A tryptophan sits just before the paired cysteines of thioredoxin's active site, offering a broad, flat ring for a binder to lean on. Thioredoxin is our target, and our binder is a nanobody. None of these designs has been made or assayed; their structures and binding outcomes are all predictions.

The target sequence: MSEDQQAYHVVCPHCQATNRVPAARLSAAPNCGKCSKPILTGTPHELNAQTVNKVIQKNDVLTIVDFWASWCQPCLMMAPEFKTAASQLPQVVFAKVQTDKYEQAAAPYNIRSLPTMVAFRNGKEVARQSGALPSNQIVQWVQSLKA

The starting nanobody: QVQLQESGGGLVQAGGSLTLSCAVSGLISSIRVMGWFRQAPGKEREFVAAISSSGRNTYYTDSVKGRFTISRDNAKNTVFLQMNSLKPEDTAVYYCAAARDTYSGGLSYLSYEIYWGQGTQVTVSS

Modelled complex:
Amino acid sequence: MSEDQQAYHVVCPHCQATNRVPAARLSAAPNCGKCSKPILTGTPHELNAQTVNKVIQKNDVLTIVDFWASWCQPCLMMAPEFKTAASQLPQVVFAKVQTDKYEQAAAPYNIRSLPTMVAFRNGKEVARQSGALPSNQIVQWVQSLKA
Amino acid sequence: QVQLQESGGGLVQAGGSLTLSCAVSGLISSIRVMGWFRQAPGKEREFVAAISSSGRNTYYTDSVKGRFTISRDNAKNTVFLQMNSLKPEDTAVYYCAAARDTYSGGLSYLSYEIYWGQGTQVTVSS
């Protein structure tokens, strides 16, 4: 049975509309059907307290959220590595929440250390990884979750 | 373990000033950042200000820049928040916080673990 018929729900990071994206199109920079902006560009998207819960609840594509803060030096060291990992895995949603700006966004997830990456699928946390990782280890970790 | 004790909260009129203090004890050698968060009634806890352990870097949320000053006294392991030109919207429980170096995965992954004080109430009347 072909997997190219499968579609995924992806929340637009710009207008919050839920889009259906065919599996074959996930890596092709699809545009939002409502606002026409790209929704899977291979770059991390910034989330706030109002958007993070919708993204987690409505995305059925694997979604990696980096919880970080501006005063957290390991977080700053990981930021370019996280961006590089996102570019290598355009079929995965990479997103960031700045906890010193949007504290309530982290509260439901009991983030006790920074940085912490939390992986979500179908509205559920499926894994988490604390500490700054280089991009190859981020990619390796994320790929282990697809199995 | 890190222990944090806040003091200096209270009731003040709009336009007034308060100084909050936070005494830190325990495993202080690994603390990299100290700071303040606040939680107003019915709202999320939000970041206010932070200072690096060296004292060279300070961080402020936008709504307090120019009015609040964070500082530290290295000899006493104490962090201060000087709050000037207070507004009713500054009313909140203010929490001292400390971030210390920690490693997960057996030394592989550096992170900051966050410790919290008990909170001190600041009330700004109009």

Numbering runs sequentially along each chain rather than by an antibody scheme. At the start, the target's Trp71 is surrounded by the binder's Val33, Phe47, Ala50, Tyr59, Tyr112 and Ile114. In CDR3, the third binding loop, the backbones of Leu110, Tyr112 and Ile114 hydrogen-bond to those of target Ala132, Leu114 and Arg112, respectively. Framework residues Phe37 and Glu44 rest against target Glu103 and Gln104.

Each step makes its replacements in the current lead, the best binder so far.

## Step 1: Lysine at 112

Is predicted binding diminished in the p.Tyr112Lys variant? Yes, greatly. The binder's Tyr112 lies against target Trp71, Cys72 and Pro74, whereas the lysine variant cannot be placed reliably. A flexible, charged chain probably suits this largely nonpolar patch poorly. The starting design remains the current lead.

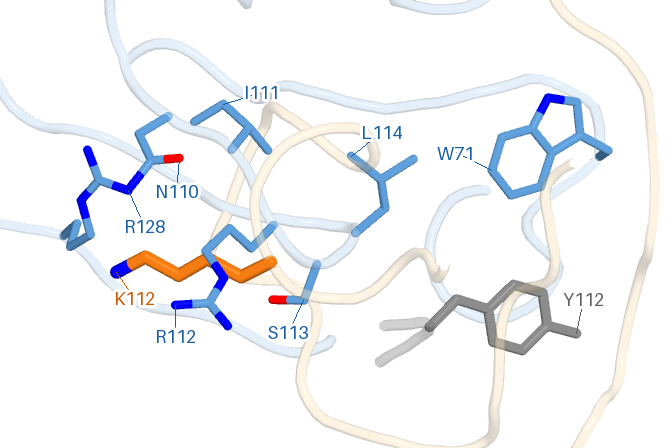
Here p.Tyr112Lys is overlaid on the earlier pose, with the old side chain gray, the new one orange, and target residues including Trp71, Arg112 and Leu114 blue. Only one of the repeated predictions is pictured each time, with dashes for its possible hydrogen bonds; the text counts only contacts that most of the models share.

## Step 2: Asparagine and glutamate

Up, down or flat: where does predicted binding go after p.Tyr59Asn with p.Tyr112Glu? Far down, and we keep neither. Tyr59, in CDR2, touches target Trp71, as the binder's Tyr112 does. With both rings exchanged for smaller polar groups, no dependable pose emerges, though we cannot divide the blame.

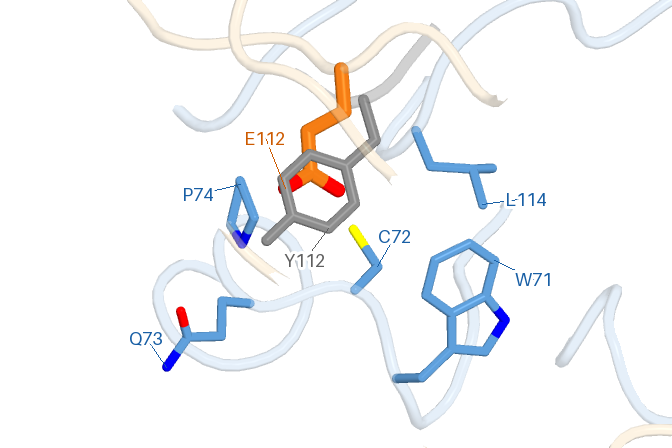
The p.Tyr112Glu replacement is shown with target Trp71, Cys72 and Pro74.

## Step 3: Isoleucine and glycine

Does p.Tyr59Ile with p.Ser111Gly improve binding? No, it is predicted to make binding much worse, and the pose becomes uncertain. Isoleucine is hydrophobic but lacks the flat ring that met target Trp71. Ser111 in CDR3 only grazed the target, yet glycine could loosen the loop. Either might be responsible.

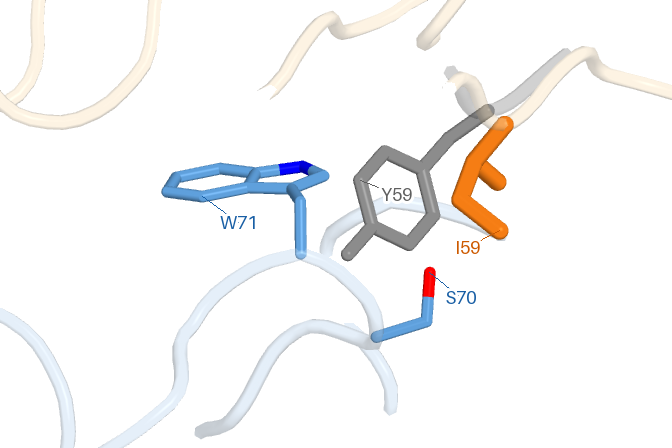
The p.Tyr59Ile replacement is overlaid on the earlier pose beside target Ser70 and Trp71.

## Step 4: Positions 33 and 112

Does p.Val33Ile with p.Tyr112Ser improve complementarity? No, modelled binding worsens sharply, with no trustworthy placement. Val33 in CDR1 already touches target Trp71, so isoleucine might crowd it, while serine gives up the tyrosine's packing surface. The two effects are not separated here.

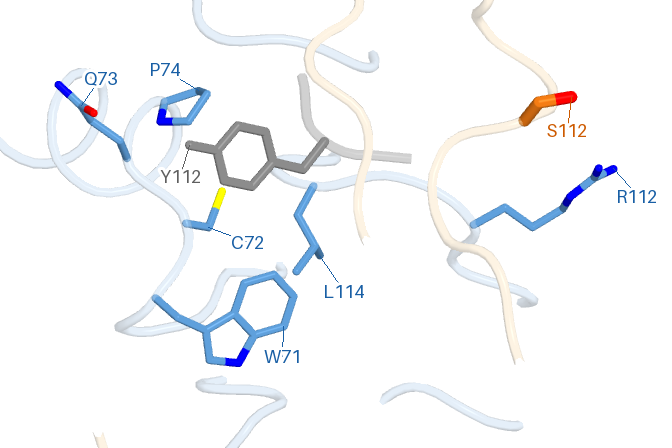
The p.Tyr112Ser replacement is laid onto the earlier pose near target Trp71, Cys72 and Pro74.

## Step 5: Threonine at 112

Does the p.Tyr112Thr variant gain or lose affinity against the current lead? It loses a great deal of predicted affinity, and its pose is unresolved. Threonine retains a hydroxyl but is probably too short to span target Trp71, Cys72 and Pro74 as tyrosine does.

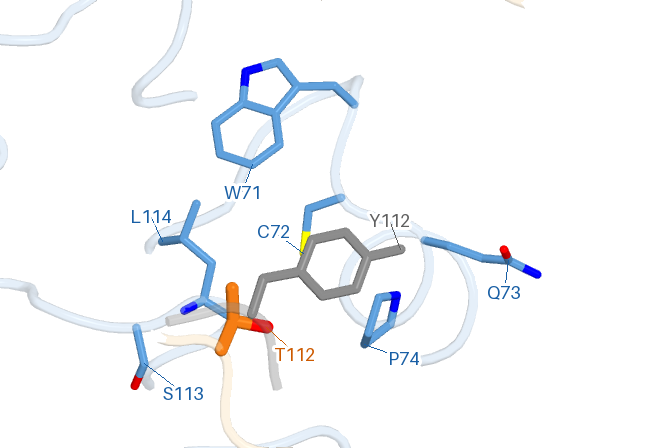
Target Trp71, Cys72 and Pro74 appear with p.Tyr112Thr, superimposed on the earlier pose.

## Step 6: Histidine at 112

Might you tell me whether p.Tyr112His makes this a weaker binder? Yes, a far weaker one in the prediction, with no reliable pose. Histidine is aromatic, but smaller and more polar than tyrosine. Apparently, not just any ring satisfies the patch around target Trp71 and Pro74.

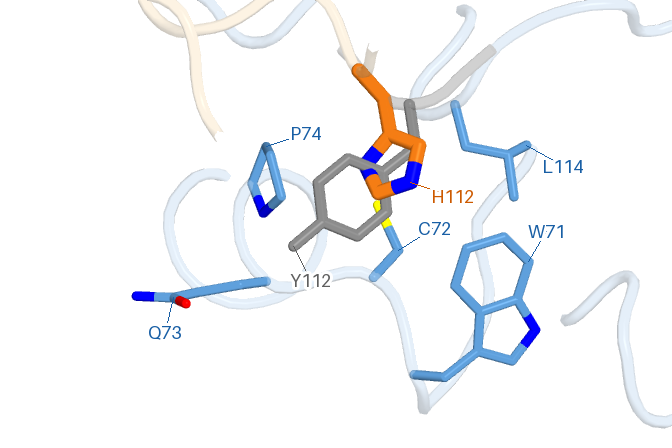
The p.Tyr112His replacement appears beside target Trp71, Cys72 and Pro74.

## Step 7: Arginine and isoleucine

Is predicted binding diminished by p.Ser104Arg with p.Tyr112Ile? Yes, severely, and the placement is uncertain. Ser104 in CDR3 had no lasting target contact to lose. Removing the ring from target Trp71 and Pro74 could suffice, given the single replacements, but arginine may contribute.

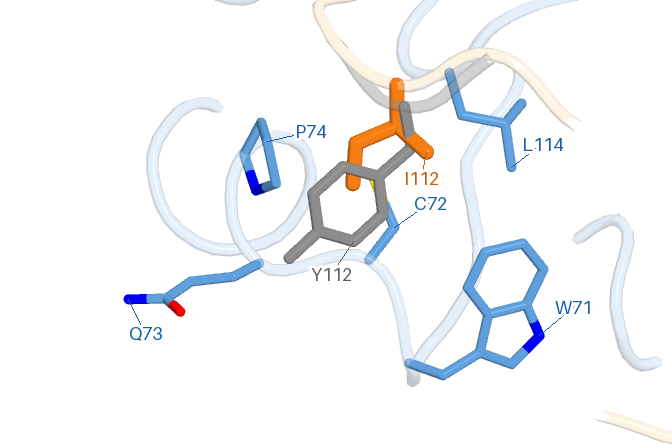
The p.Tyr112Ile replacement is overlaid on the earlier pose with target Trp71, Pro74 and Leu114.

## Step 8: Serine and valine

Up, down or flat after p.Tyr59Ser with p.Tyr112Val? Computed binding goes far down. Both tyrosines that lay against target Trp71 become short side chains, and no convincing pose remains. Lost packing is the likely reason, and the starting design is still the current lead.

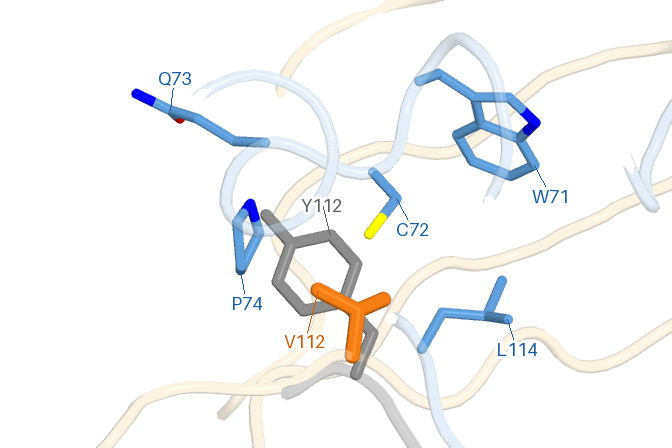
The p.Tyr112Val replacement is drawn with target Trp71, Cys72 and Pro74.

## Step 9: Positions 101 and 107

Does p.Asp101Glu with p.Leu107Asn improve binding? Yes, predicted binding improves, and this variant becomes the current lead. Neither CDR3 position holds a steady target contact, before or after. Elsewhere, however, binder Ser104 now rests on target Ser130, and binder Tyr109 reaches target Pro134. The longer acid, the polar substitute for leucine, or both may help the loop settle against the target.

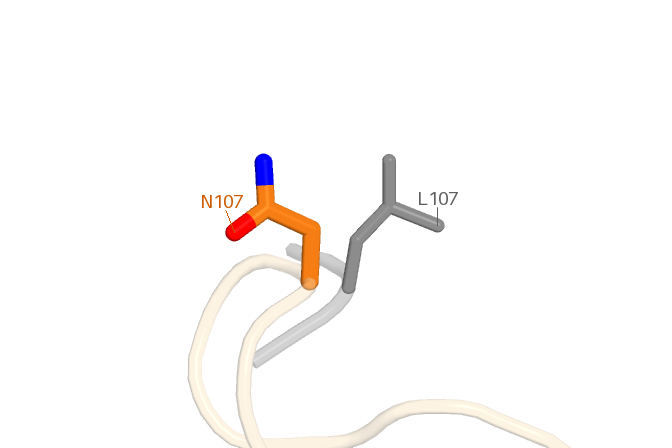
The p.Leu107Asn replacement is shown, with no target residue close enough to draw.

## Step 10: Positions 110 and 113

Does p.Leu110Val with p.Glu113Tyr improve the fit at the interface? No, predicted binding worsens greatly, leaving no dependable pose. The binder's Leu110 lay against target Pro74, which the shorter valine may not reach. Its Glu113 only brushed target Arg112 and Ser113, but swapping an acid for a bulky ring near that arginine could also be costly.

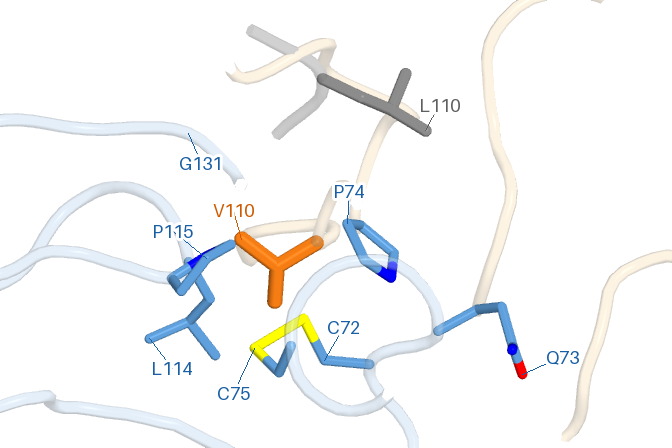
The p.Leu110Val replacement is laid onto the earlier pose near target Pro74, Pro115 and Gly131.

## Step 11: Glutamine at 59

Does p.Tyr59Gln gain or lose affinity compared with the current lead? It is predicted to lose heavily. Tyrosine here presses against target Ser70 and Trp71, while glutamine scarcely reaches them. The binder shifts, and its Glu44 loses contact with target Ala107. This lone replacement suggests that the ring helps position the whole nanobody.

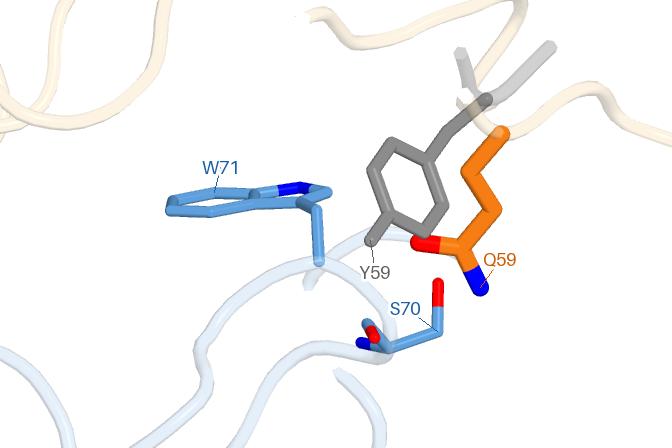
The p.Tyr59Gln replacement appears with target Ser70 and Trp71.

## Step 12: Positions 101 and 103

I wonder, does p.Glu101Asp with p.Tyr103Thr make a weaker binder? Yes, a much weaker one by prediction, so Glu101 and Tyr103 stay. Neither CDR3 residue touched the target steadily, so contacts do not explain why the pose becomes uncertain. An altered loop shape is one possibility.

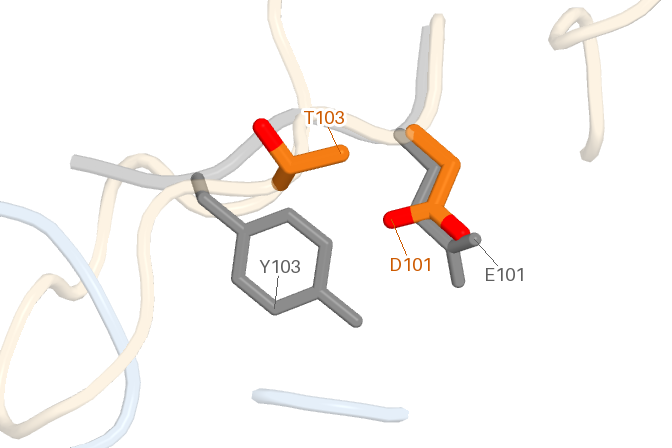
Both p.Glu101Asp and p.Tyr103Thr are overlaid on the earlier pose, with no target residue near enough to draw.

## Step 13: Threonine at 34

Is predicted binding diminished in the p.Met34Thr variant? No, it is enhanced, and Thr34 joins Glu101 and Asn107 in the current lead. Neither methionine nor threonine at this CDR1 position makes steady target contact, leaving the gain unexplained. A smaller, branched side chain might adjust the support beneath the binder's neighbouring Val33.

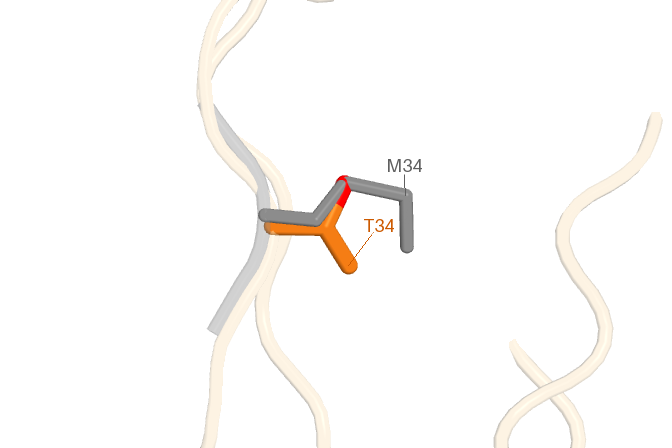
The p.Met34Thr replacement is shown, with no target residue in drawing range.

## Step 14: Positions 33 and 113

Up, down or flat after p.Val33Ala with p.Glu113Thr? Modelled binding falls a long way. Valine sat against target Trp71, which alanine hardly touches, and a new contact from binder Ala99 to that ring evidently does not compensate. Threonine skims target Arg112 and Ser113 as glutamate did, but lacks its charge, so either replacement may matter.

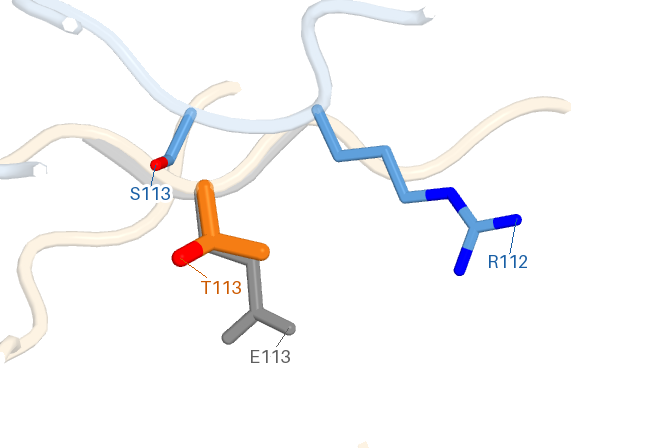
The p.Glu113Thr replacement is drawn beside target Arg112 and Ser113.

## Step 15: Leucine at 50

Does p.Ala50Leu improve binding? No, it makes predicted binding far worse. In CDR2, the methyl group of Ala50 already meets target Trp71, and the leucine variant finds no reliable placement. There is probably no room for a larger side chain, however hydrophobic.

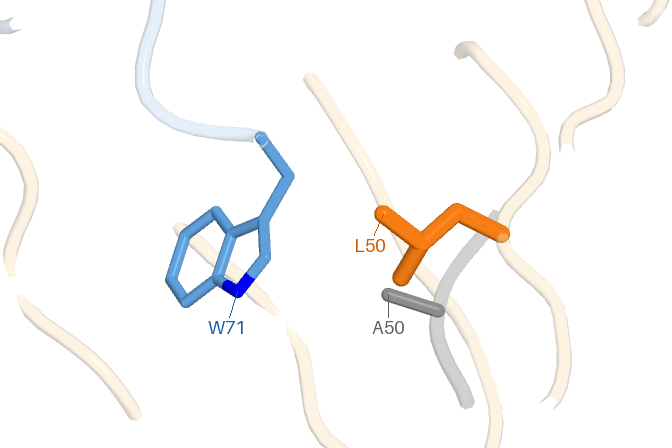
The p.Ala50Leu replacement is superimposed on the earlier pose beside target Trp71.

## Step 16: Positions 59 and 109

Does p.Tyr59Thr with p.Tyr109Ser improve complementarity? No, computed binding worsens greatly. Threonine loses the packing on target Trp71 and only brushes Ser70 and Asp100. In CDR3, Tyr109 covered target Gly131 through Pro134 and hydrogen-bonded to Gln137, whereas serine keeps just Gly131. The pose shifts, binder Ser104 no longer rests on target Ser130, and binder Ile114 loses its backbone bond to target Arg112. Shrinking both rings seems to unsettle the wider interface.

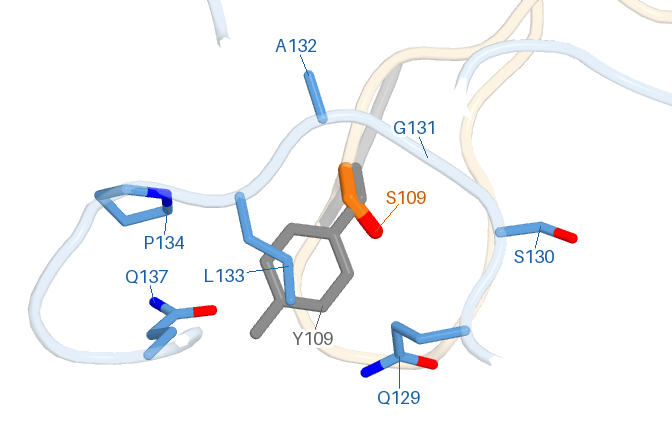
The p.Tyr109Ser replacement appears with target Gln129 through Pro134 and Gln137.

## Step 17: Glycine and phenylalanine

Does p.Tyr109Gly with p.Ile114Phe gain or lose affinity? It loses substantially in the prediction. Glycine merely grazes target Gly131 and Ala132, and the pose moves. Phenylalanine lies against target Trp71, Arg112, Ser113 and Leu114, but without isoleucine's backbone bond to Arg112. Its broader contact does not rescue the pair, though its effect alone is unknown.

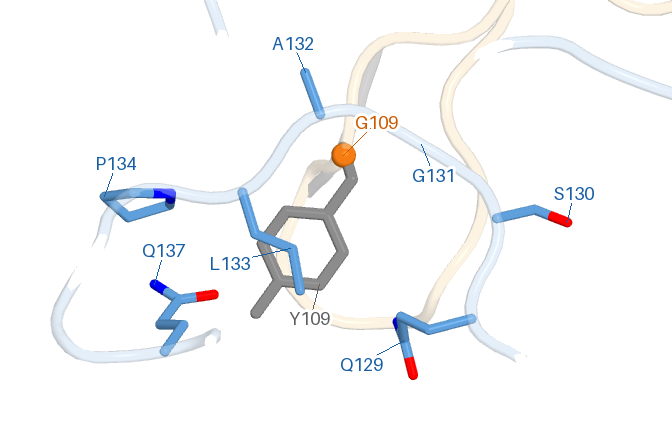
The p.Tyr109Gly replacement is shown with target Gln129 through Pro134 and Gln137.

## Step 18: Serine and proline

Might you tell me whether p.Tyr109Ser with p.Tyr112Pro weakens the binder? Yes, it is expected to bind far more weakly, and no dependable pose appears. The rings that covered target Trp71 and the stretch around Leu133 are gone. Proline also lacks a backbone amide hydrogen and could disturb the pairing with target Leu114.

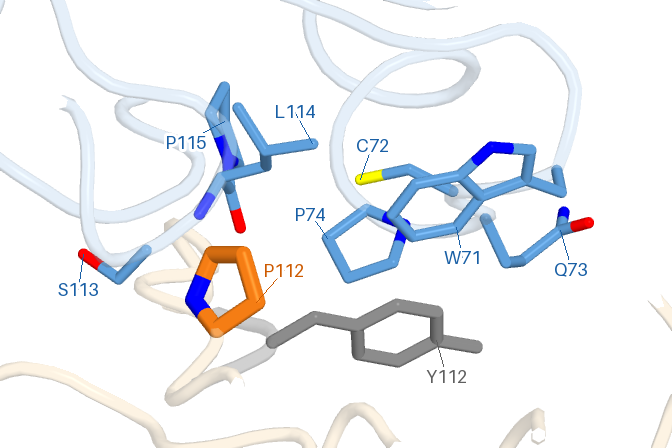
The p.Tyr112Pro replacement is overlaid on the earlier pose near target Trp71, Pro74 and Leu114.

## The design and its target

The best design is the one from step 13, carrying p.Met34Thr, p.Asp101Glu and p.Leu107Asn. Its predicted binding is far better than the starting design's, although confidence in the modelled interface is only moderate.

Its sequence: QVQLQESGGGLVQAGGSLTLSCAVSGLISSIRVTGWFRQAPGKEREFVAAISSSGRNTYYTDSVKGRFTISRDNAKNTVFLQMNSLKPEDTAVYYCAAARETYSGGNSYLSYEIYWGQGTQVTVSS

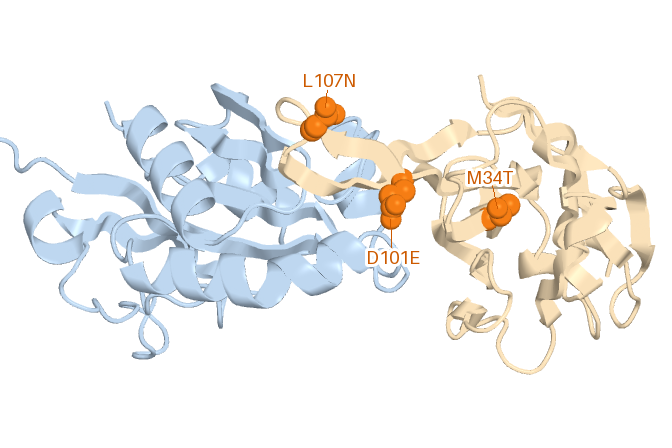
The whole final complex shows the target in pale blue and the binder in pale orange, with side chains that differ from the start as orange spheres.

So what does this target want? The predictions favor a close, largely nonpolar enclosure for its Trp71, built from binder Val33, Phe47 and Ile114, a small alanine at 50, and tyrosines at 59 and 112. Single replacements support the last three choices most directly.

They also favor a CDR3 whose backbone pairs with target Arg112, Leu114 and Ala132. Along that loop, Leu110 supplies a nonpolar side chain for target Pro74, Ser104 hydrogen-bonds to the backbone of target Ser130, and Tyr109 covers target Gly131 through Pro134 while bonding to Gln137. These three binder positions change only alongside others, so their individual needs are less certain.

The predictions argue against extra bulk at binder position 50, and against trading the interface tyrosines for smaller, aliphatic or charged residues. They favor keeping those contacts and adjusting selected positions that do not steadily touch the target, here with Thr34 and the pairing of Glu101 with Asn107.